# Substitutions in a minibinder against UPF0235 protein MHK_001473

The binder covers a patch of UPF0235 protein MHK_001473, from Desulfobacterales, where a proline-rich loop runs into a helix. The patch has a nonpolar middle and is bordered by positively charged side chains, mostly lysines. All structures and binding effects described here come from computation, and none has been measured in a laboratory.

Target sequence: MSFLKHHADSVDIQLAIQPRSSENKIVGLMDNRLKVKLKAPPVDGAANKMCIQFLSKTLGIPKSNIEIVSGQSSRKKKIRIKGDPKEILPFFKRFLKNDN

Starting design, 83 residues: DERLEEAIRFFMEMAGEDVEEFADNVAEAYRTASSLEDFRRRVRRAYEAFVSDMRELVQILLRAIRQYEERVRASGGRPPPSQ

A model of the two together, with the target as the first chain:
């Protein structure tokens, strides 16, 4: 299963969150999830807030266009990004290439 | 306590981000609003979003404080007094 699915006006992304990291970084694709390191402490809500903020800044889109649709209390999360898939998908498709 | 310190640093960083975002949203509304009424509406929305974000951030900090208190009780110790 691909970590990416798109719809007419949104893109869904499967993430694996690693909190308590020294940096915010998209690491790469691991186990069909995009692994993301976050500087978030181990406190309910911190990783979610930082995840949305990090993606918003990285993609240059409003936080209101980014929603955690499942995994609110889990390091395995599904994120929905509202917008034109043609504008969103290219950023993430670079990670489908298995470092070949 | 290292975890509480981590949460405090997170709070300070994210509070700064929330303030910056609010200011940026107001500045963008000024540059791109189609009318004074449109500008007023976008400023109100930016303010409401900022308040919501700060409330969430404060709740995260309060949870971190509660977690610290729980760890102190579990260890039989006392939290250090505030300076």
């Amino acid at each position: 299963m691909s970590f990416l699915k798109h719809h007419a006006d949104s893109v869904d992304i499967q993430l694996a969150i690693q909190p308590r990291s020294s940096e915010n970084k998209i690491v790469g694709l691991m186990d069909n999830r995009l692994k993301v390191k976050l500087k978030a402490p181990p406190v309910d809500g911190a990783a979610n807030k930082m995840c949305i903020q990090f993606l918003s800044k990285t993609l240059g889109i409003p936080k209101s266009n980014i929603e955690i649709v499942s995994g609110q209390s889990s390091r395995k999360k599904k994120i929905r990004i509202k917008g034109d898939p043609k504008e969103i998908l290219p950023f993430f498709k670079r990670f489908l290439k298995n470092d070949n | 306590d290292e975890r509480l310190e981590e949460a405090i640093r997170f709070f300070m960083e994210m509070a700064g981000e929330d303030v910056e975002e609010f200011a940026d949203n107001v500045a963008e509304a000024y540059r791109t609003a189609s009318s004074l009424e449109d500008f007023r509406r976008r400023v109100r929305r930016a303010y409401e979003a900022f308040v919501s974000d700060m409330r969430e951030l404060v709740q995260i900090l309060l949870r971190a404080i509660r977690q610290y208190e729980e760890r102190v009780r579990a260890s039989g110790g006392r939290p250090p007094p505030s300076q």

The target's loop runs from K39 to G45, with R20 on another loop nearby, and its helical surface presents A46, K49, M50, Q53, K57 and K63. The binder lays two helices across this site. Each candidate carries two substitutions and is compared with the working design, the best one so far.

## Candidate 1: L57Y and R63Y

On the binder's second helix, L57 packs against target K49, while R63 lies against target D44 and hydrogen-bonds to its backbone. With tyrosine at both positions, predicted affinity falls sharply.

Y57 still meets K49, but Y63 shifts to target V43 and gives up the hydrogen bond. Binder I60 loses V43 and G45, and the salt bridge to K49 passes from binder D18 to D53. The bulky rings may crowd the second helix away from the loop.

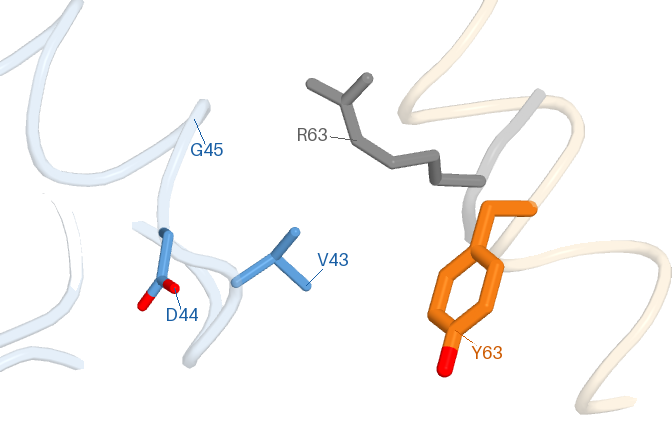
R63Y beside target V43, D44 and G45, with the old side chain gray, the new one orange and target residues blue. These views use one predicted model apiece and draw its polar contacts as dashes; the text goes by what most predictions agree on, which may be fewer bonds.

## Candidate 2: R3Y and M14L

In the first helix, R3 rests on target P42, close to the like charge of target R20, and M14 packs against target K49, M50 and Q53. The substitutions are predicted to be tolerated, with no clear gain, so the working design stays.

Y3 keeps P42 without the charge repulsion, and L14 keeps methionine's partners, probably because it is similarly sized and nonpolar. Binder E17 gains contact with Q53, while D18 loses its salt bridge to K49.

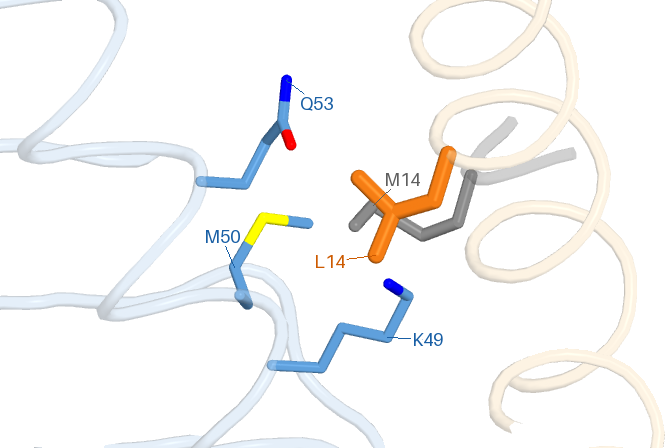
M14L with target K49, M50 and Q53.

## Candidate 3: D53Q and R63M

Binder D53 forms a salt bridge with target K63, and binder R63 holds the backbone of target D44. This candidate is expected to be a weaker binder.

Q53 on the binder hydrogen-bonds to target K49 instead, and M63 settles on target V43. Contacts from binder F10 to A40, E13 to K39 and E56 to K49 also disappear. Removing both charges likely costs more than the new contacts return.

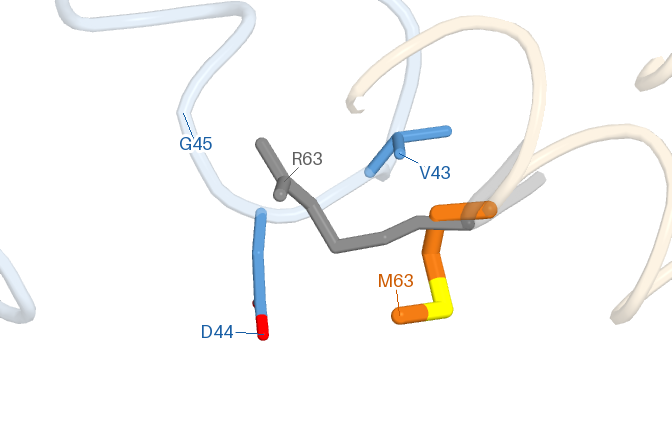
R63M next to target V43, D44 and G45.

## Candidate 4: L57A and I60K

Binder L57 leans on target K49, and I60, a helical turn away, nestles among target V43, G45, A46 and K49. The pair is predicted to be severely damaging.

No reliable binding pose emerges, so there are no new contacts to read. Plausibly, alanine leaves a gap while lysine brings positive charge into a nonpolar spot beside K49.

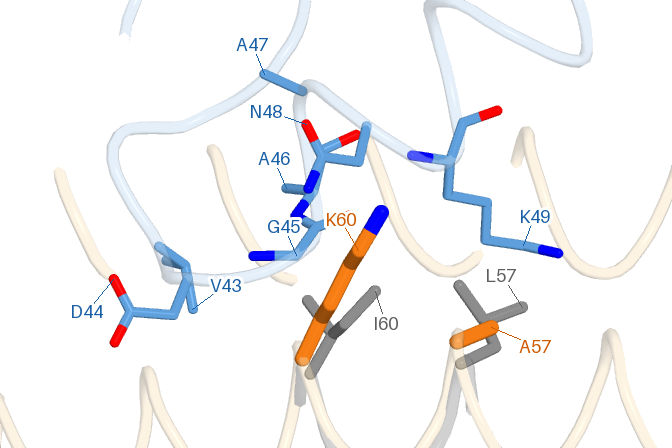
I60K and L57A laid onto the earlier design's pose, with target residues V43 through K49.

## Candidate 5: E6Y and R63Y

Binder E6 touches target P41 and forms a salt bridge with target R20, while binder R63 engages target D44. Predicted affinity drops steeply.

The binder can no longer be placed with confidence. Both substitutions remove polar attachments to the target's loops, which may leave this end of the interface unsecured.

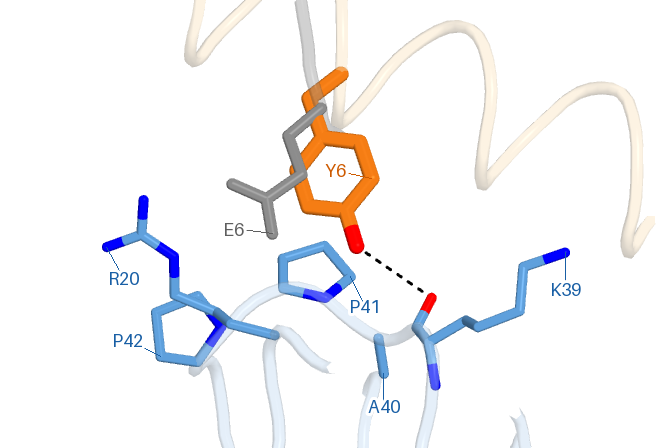
E6Y near target R20, P41 and P42.

## Candidate 6: M14K and R63W

Binder M14 sits against target K49, M50 and Q53, and binder R63 against target D44. The result is expected to be a much weaker binder.

Its position on the target is uncertain. A lysine facing K49 would invite repulsion, and tryptophan is unlikely to copy arginine's reach to the backbone, so either could be responsible.

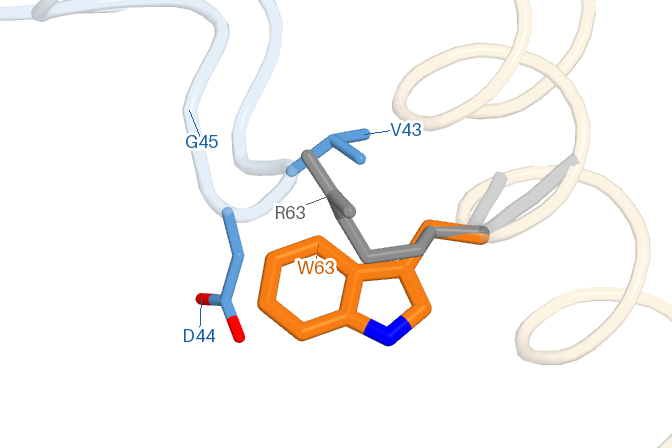
R63W overlaid on the earlier design's pose, beside target V43, D44 and G45.

## Candidate 7: A7I and L57F

A7, in the binder's first helix, only grazes target P41 and V43, while binder L57 packs against target K49. Enlarging both is predicted to be highly damaging.

The model yields no dependable complex. There may be too little room for this much added bulk, though the two effects cannot be separated.

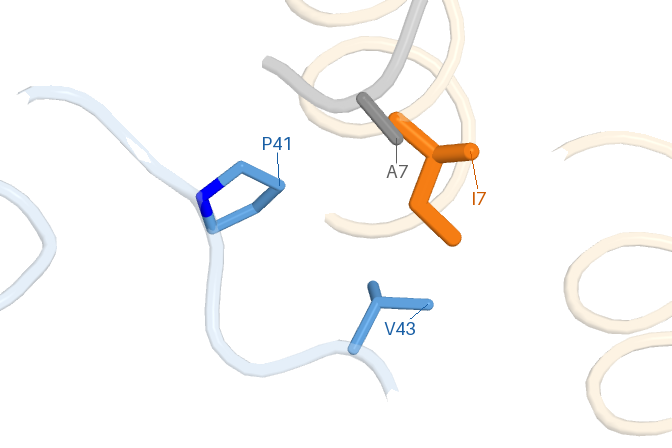
A7I with target P41 and V43.

## Candidate 8: A7V and D53W

Binder A7 lies just at the edge of target P41 and V43, and binder D53 pairs with target K63. Predicted affinity is essentially unchanged, and neither substitution is kept.

V7 now packs on P41. W53 lies against K63 and makes a backbone hydrogen bond with target K49. Binder F10 trades A40 for K49, E17 reaches target Q53, and E21 hydrogen-bonds to the backbone of target K63. These additions may offset the lost salt bridge: a lysine's long hydrocarbon stem offers a surface for an aromatic ring.

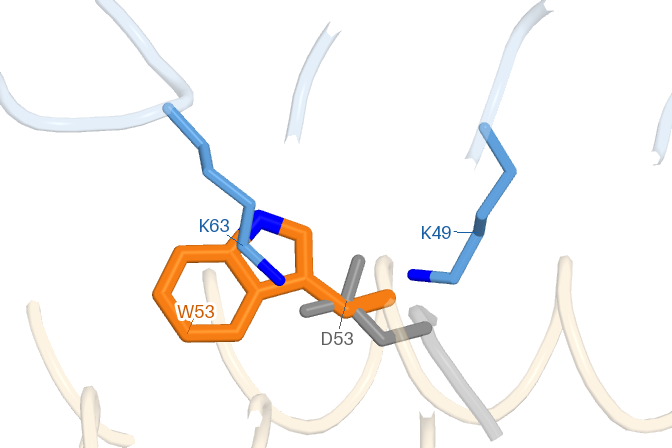
D53W with target K49 and K63.

## Candidate 9: F10I and E21Y

Binder F10 covers the nonpolar middle of the site, touching target A40, P41, A46 and M50. Farther along the first helix, E21 forms a salt bridge with target K63. Predicted affinity falls a long way.

No convincing pose remains. Isoleucine probably cannot span the surface that the flat ring covers, and tyrosine lacks glutamate's charge.

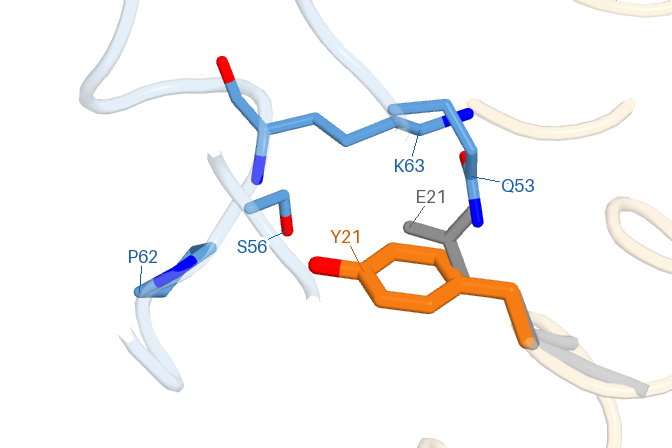
E21Y placed on the earlier design's pose, near target Q53, S56, P62 and K63.

## Candidate 10: M14A and Q67M

Binder M14 fills the space by target K49, M50 and Q53, while Q67, on the second helix, brushes target P42 and V43. A weaker binder is expected.

M67 gains packing on V43, but A14 scarcely reaches K49 and Q53 and loses M50. Binder F10 also loses A40. Extra contact at the edge seems a poor exchange for a gap near the middle.

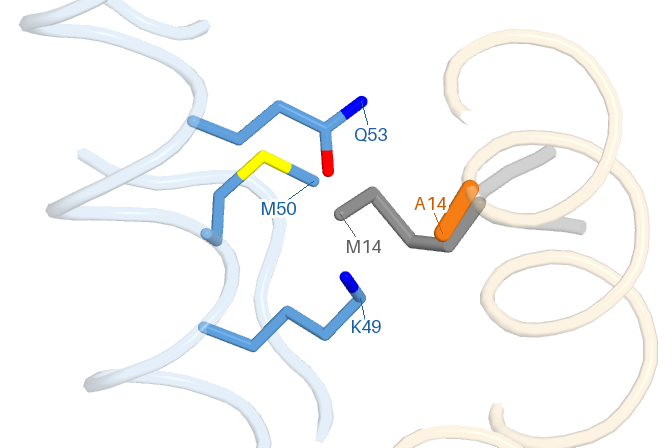
M14A facing target K49, M50 and Q53.

## Candidate 11: E21Q and Q67Y

Binder E21 is paired with target K63, and binder Q67 has only slight contact with target P42 and V43. Together the substitutions are predicted to be damaging.

Y67 packs on V43 and hydrogen-bonds to target D44, but Q21 finds no lasting partner. Glutamine has nearly the shape of glutamate, which suggests that the missing charge matters.

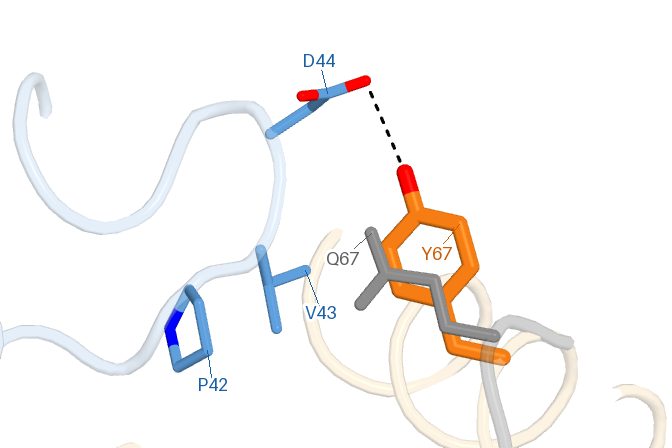
Q67Y with target P42, V43 and D44.

## Candidate 12: E13Q and E21W

Binder E13 and E21 form salt bridges with target K39 and K63, respectively. Without these acids, predicted affinity falls greatly.

The binding pose becomes unreliable. The likely cause is lost attraction to lysines on opposite sides of the site, perhaps compounded by tryptophan's bulk.

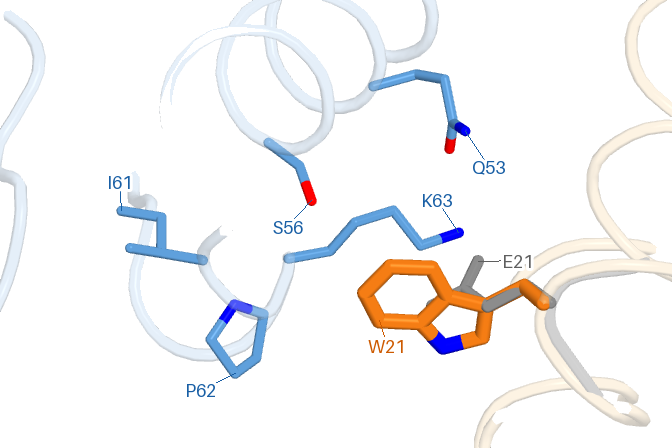
E21W superimposed on the earlier design's pose, near target Q53, S56, I61, P62 and K63.

## Candidate 13: F10V and I60M

Binder F10 and I60 approach target A46 from different helices, with F10 also covering A40, P41 and M50, and I60 covering V43, G45 and K49. This candidate is expected to be a far weaker binder.

It has no trustworthy docked position. Both replacements are nonpolar, so shape probably matters here: valine is much smaller than phenylalanine, and methionine is longer and more flexible than isoleucine.

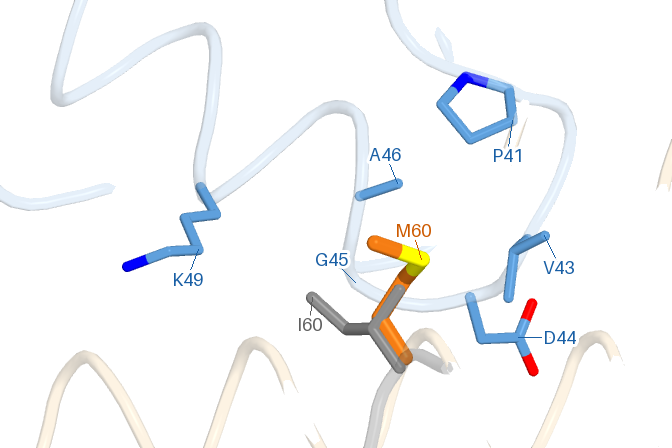
I60M laid onto the earlier design's pose, among target P41, V43, G45, A46 and K49.

## Candidate 14: E2R and E21D

E2, at the start of the binder's first helix, has no stable target contact, and binder E21 pairs with target K63. Predicted affinity rises, and this candidate becomes the working design.

R2 remains out of contact, whereas D21 forms salt bridges with both K57 and K63 of the target. The shorter acid appears to hold its charge where the lysines can share it. That makes E21D the likelier contributor, although an indirect effect of E2R is possible.

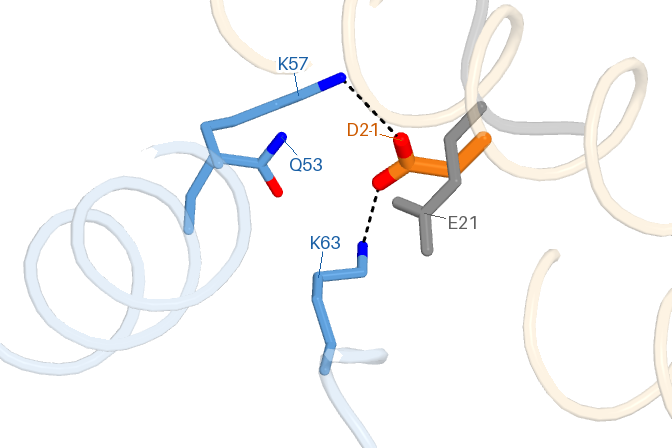
E21D with target Q53, K57 and K63.

## Candidate 15: F10W and I60V

Binder F10 spans the nonpolar surface around target P41, A46 and M50, and binder I60 touches target V43, G45, A46 and K49. The combination is predicted to be very damaging relative to the new working design.

W10 keeps P41, A46 and M50, reaches K49 and hydrogen-bonds to the backbone of target K39. However, V60 falls short of K49, binder E13 loses its salt bridge to K39, and binder E56 loses K49. The larger ring may displace its neighbors while valine underfills its place.

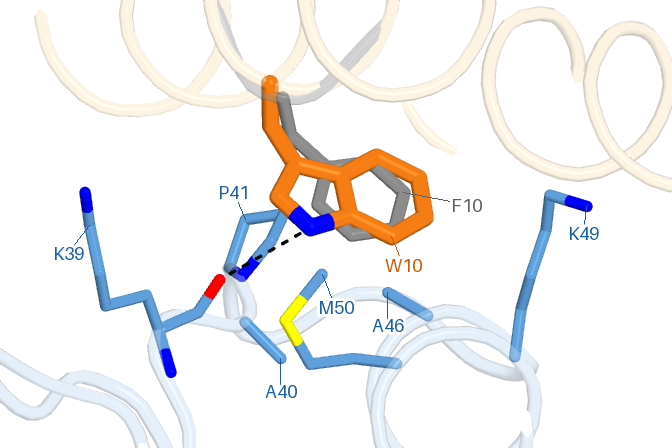
F10W surrounded by target K39, A40, P41, A46, K49 and M50.

## Candidate 16: E20S and R63E

Binder E20, on the first helix, barely reaches target K57, while binder R63 hydrogen-bonds to the backbone of target D44. Predicted affinity declines.

S20 has no persistent contact, and E63 packs on target V43 instead of D44. Glutamate cannot donate the hydrogen bond and may be repelled by D44, so an added acid does not seem to suit every part of this positively charged site.

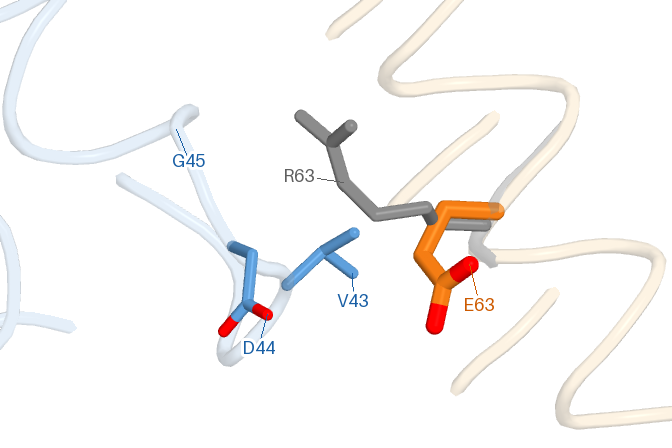
R63E alongside target V43, D44 and G45.

## Candidate 17: R3L and M14S

Binder R3 sits near the like-charged target R20, and binder M14 packs against target K49, M50 and Q53. The candidate is expected to be a considerably weaker binder.

L3 packs on target R20 and P42, but S14 hardly touches K49 and Q53. Binder D21 loses its bridge to target K57, and binder E56 and R63 lose packing on K49 and D44. As with alanine, a short side chain at position 14 probably leaves a hollow, which relieving the repulsion does not repay.

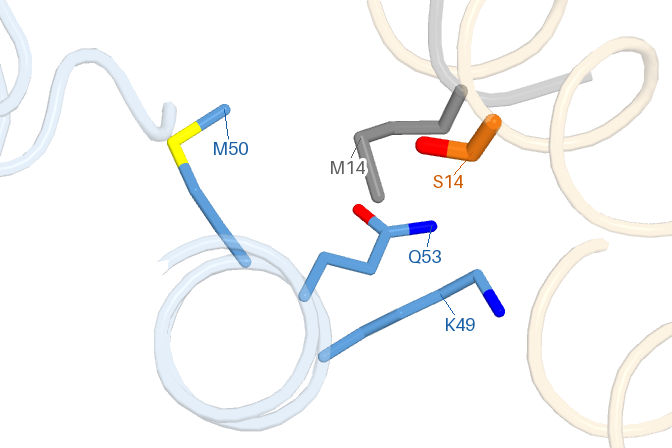
M14S with target K49, M50 and Q53.

## Candidate 18: A27L and L61F

Neither A27, on the binder's first helix, nor L61, on its second, makes steady contact with the target. The pair is predicted to be advantageous and is carried into the working design alongside E2R and E21D.

L27 and F61 also stay off the interface, and the only addition is a backbone hydrogen bond between binder D53 and target K49. The contacts do little to explain the gain. Larger nonpolar side chains might improve packing within the binder and steady its helices.

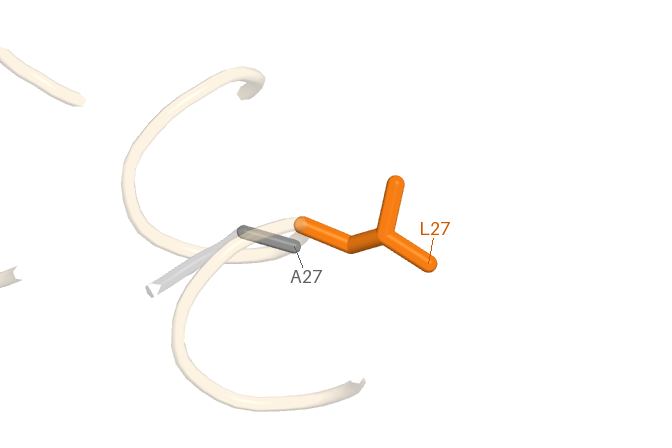
A27L, with no target residue close enough to be drawn.

## Candidate 19: D21Q and D53P

In the working design, binder D21 hydrogen-bonds to target Q53 and bridges to target K57 and K63. Binder D53 also pairs with target K63 and has its backbone hydrogen bond with K49. Predicted affinity falls markedly, and the working design is retained.

Q21 makes no steady contact, and P53 only skims K49. Binder A7 gains P41, but D18 loses its bridge to K49. Much of the charge pairing at this end is gone, and proline may also distort the second helix.

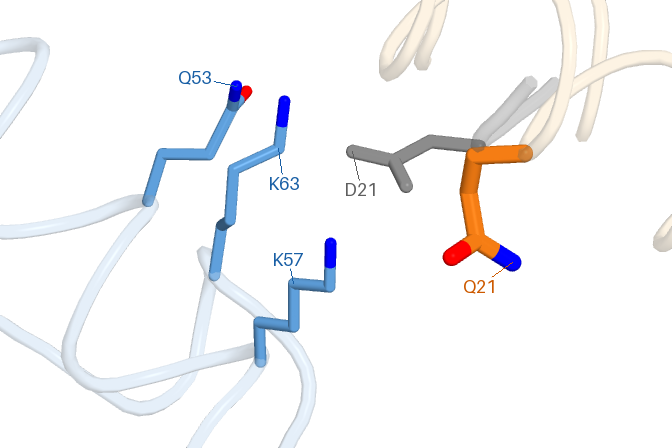
D21Q with target Q53, K57 and K63.

## The final design

The best design overall is candidate 18, which carries E2R, E21D, A27L and L61F. It is expected to be a much stronger binder than the starting design, and its interface is predicted with confidence.

Final sequence: DRRLEEAIRFFMEMAGEDVEDFADNVLEAYRTASSLEDFRRRVRRAYEAFVSDMRELVQIFLRAIRQYEERVRASGGRPPPSQ

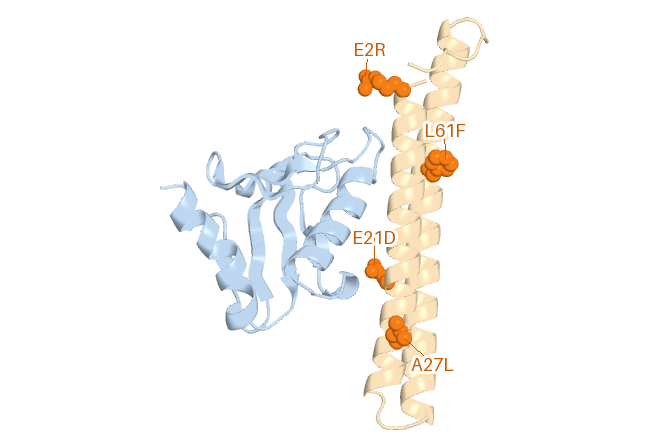
The whole final complex, with the target pale blue, the binder pale orange and side chains that differ from the start as orange spheres.

## What this target wants from a binder

The predictions favor a closely fitted nonpolar center: binder F10 over target P41, A46 and M50, binder I60 against V43, G45, A46 and K49, and binder L57 beside K49. Every candidate that alters one of these has much lower predicted affinity, though always with a second substitution present. Binder position 14 appears to need a medium-sized nonpolar side chain such as methionine or leucine.

Around that center, the predictions favor acids facing the target's positive charges: binder E6 for R20, E13 for K39, E17 for K57, and D18 and E56 for K49. Target K63 draws binder D18, D21 and D53. Aspartate is the preferred residue at binder position 21, where it also reaches target K57, while position 53 can accommodate tryptophan, at least alongside A7V. At binder position 63 the preference is for arginine, which holds the backbone of target D44.

The predictions argue against shrinking or enlarging the central side chains substantially, placing lysine beside target K49, neutralizing the acid at binder position 21, or putting proline in the contacting helix. They also favor attention to residues off the interface, since the pairing of L27 and F61 raises predicted affinity without either touching the target.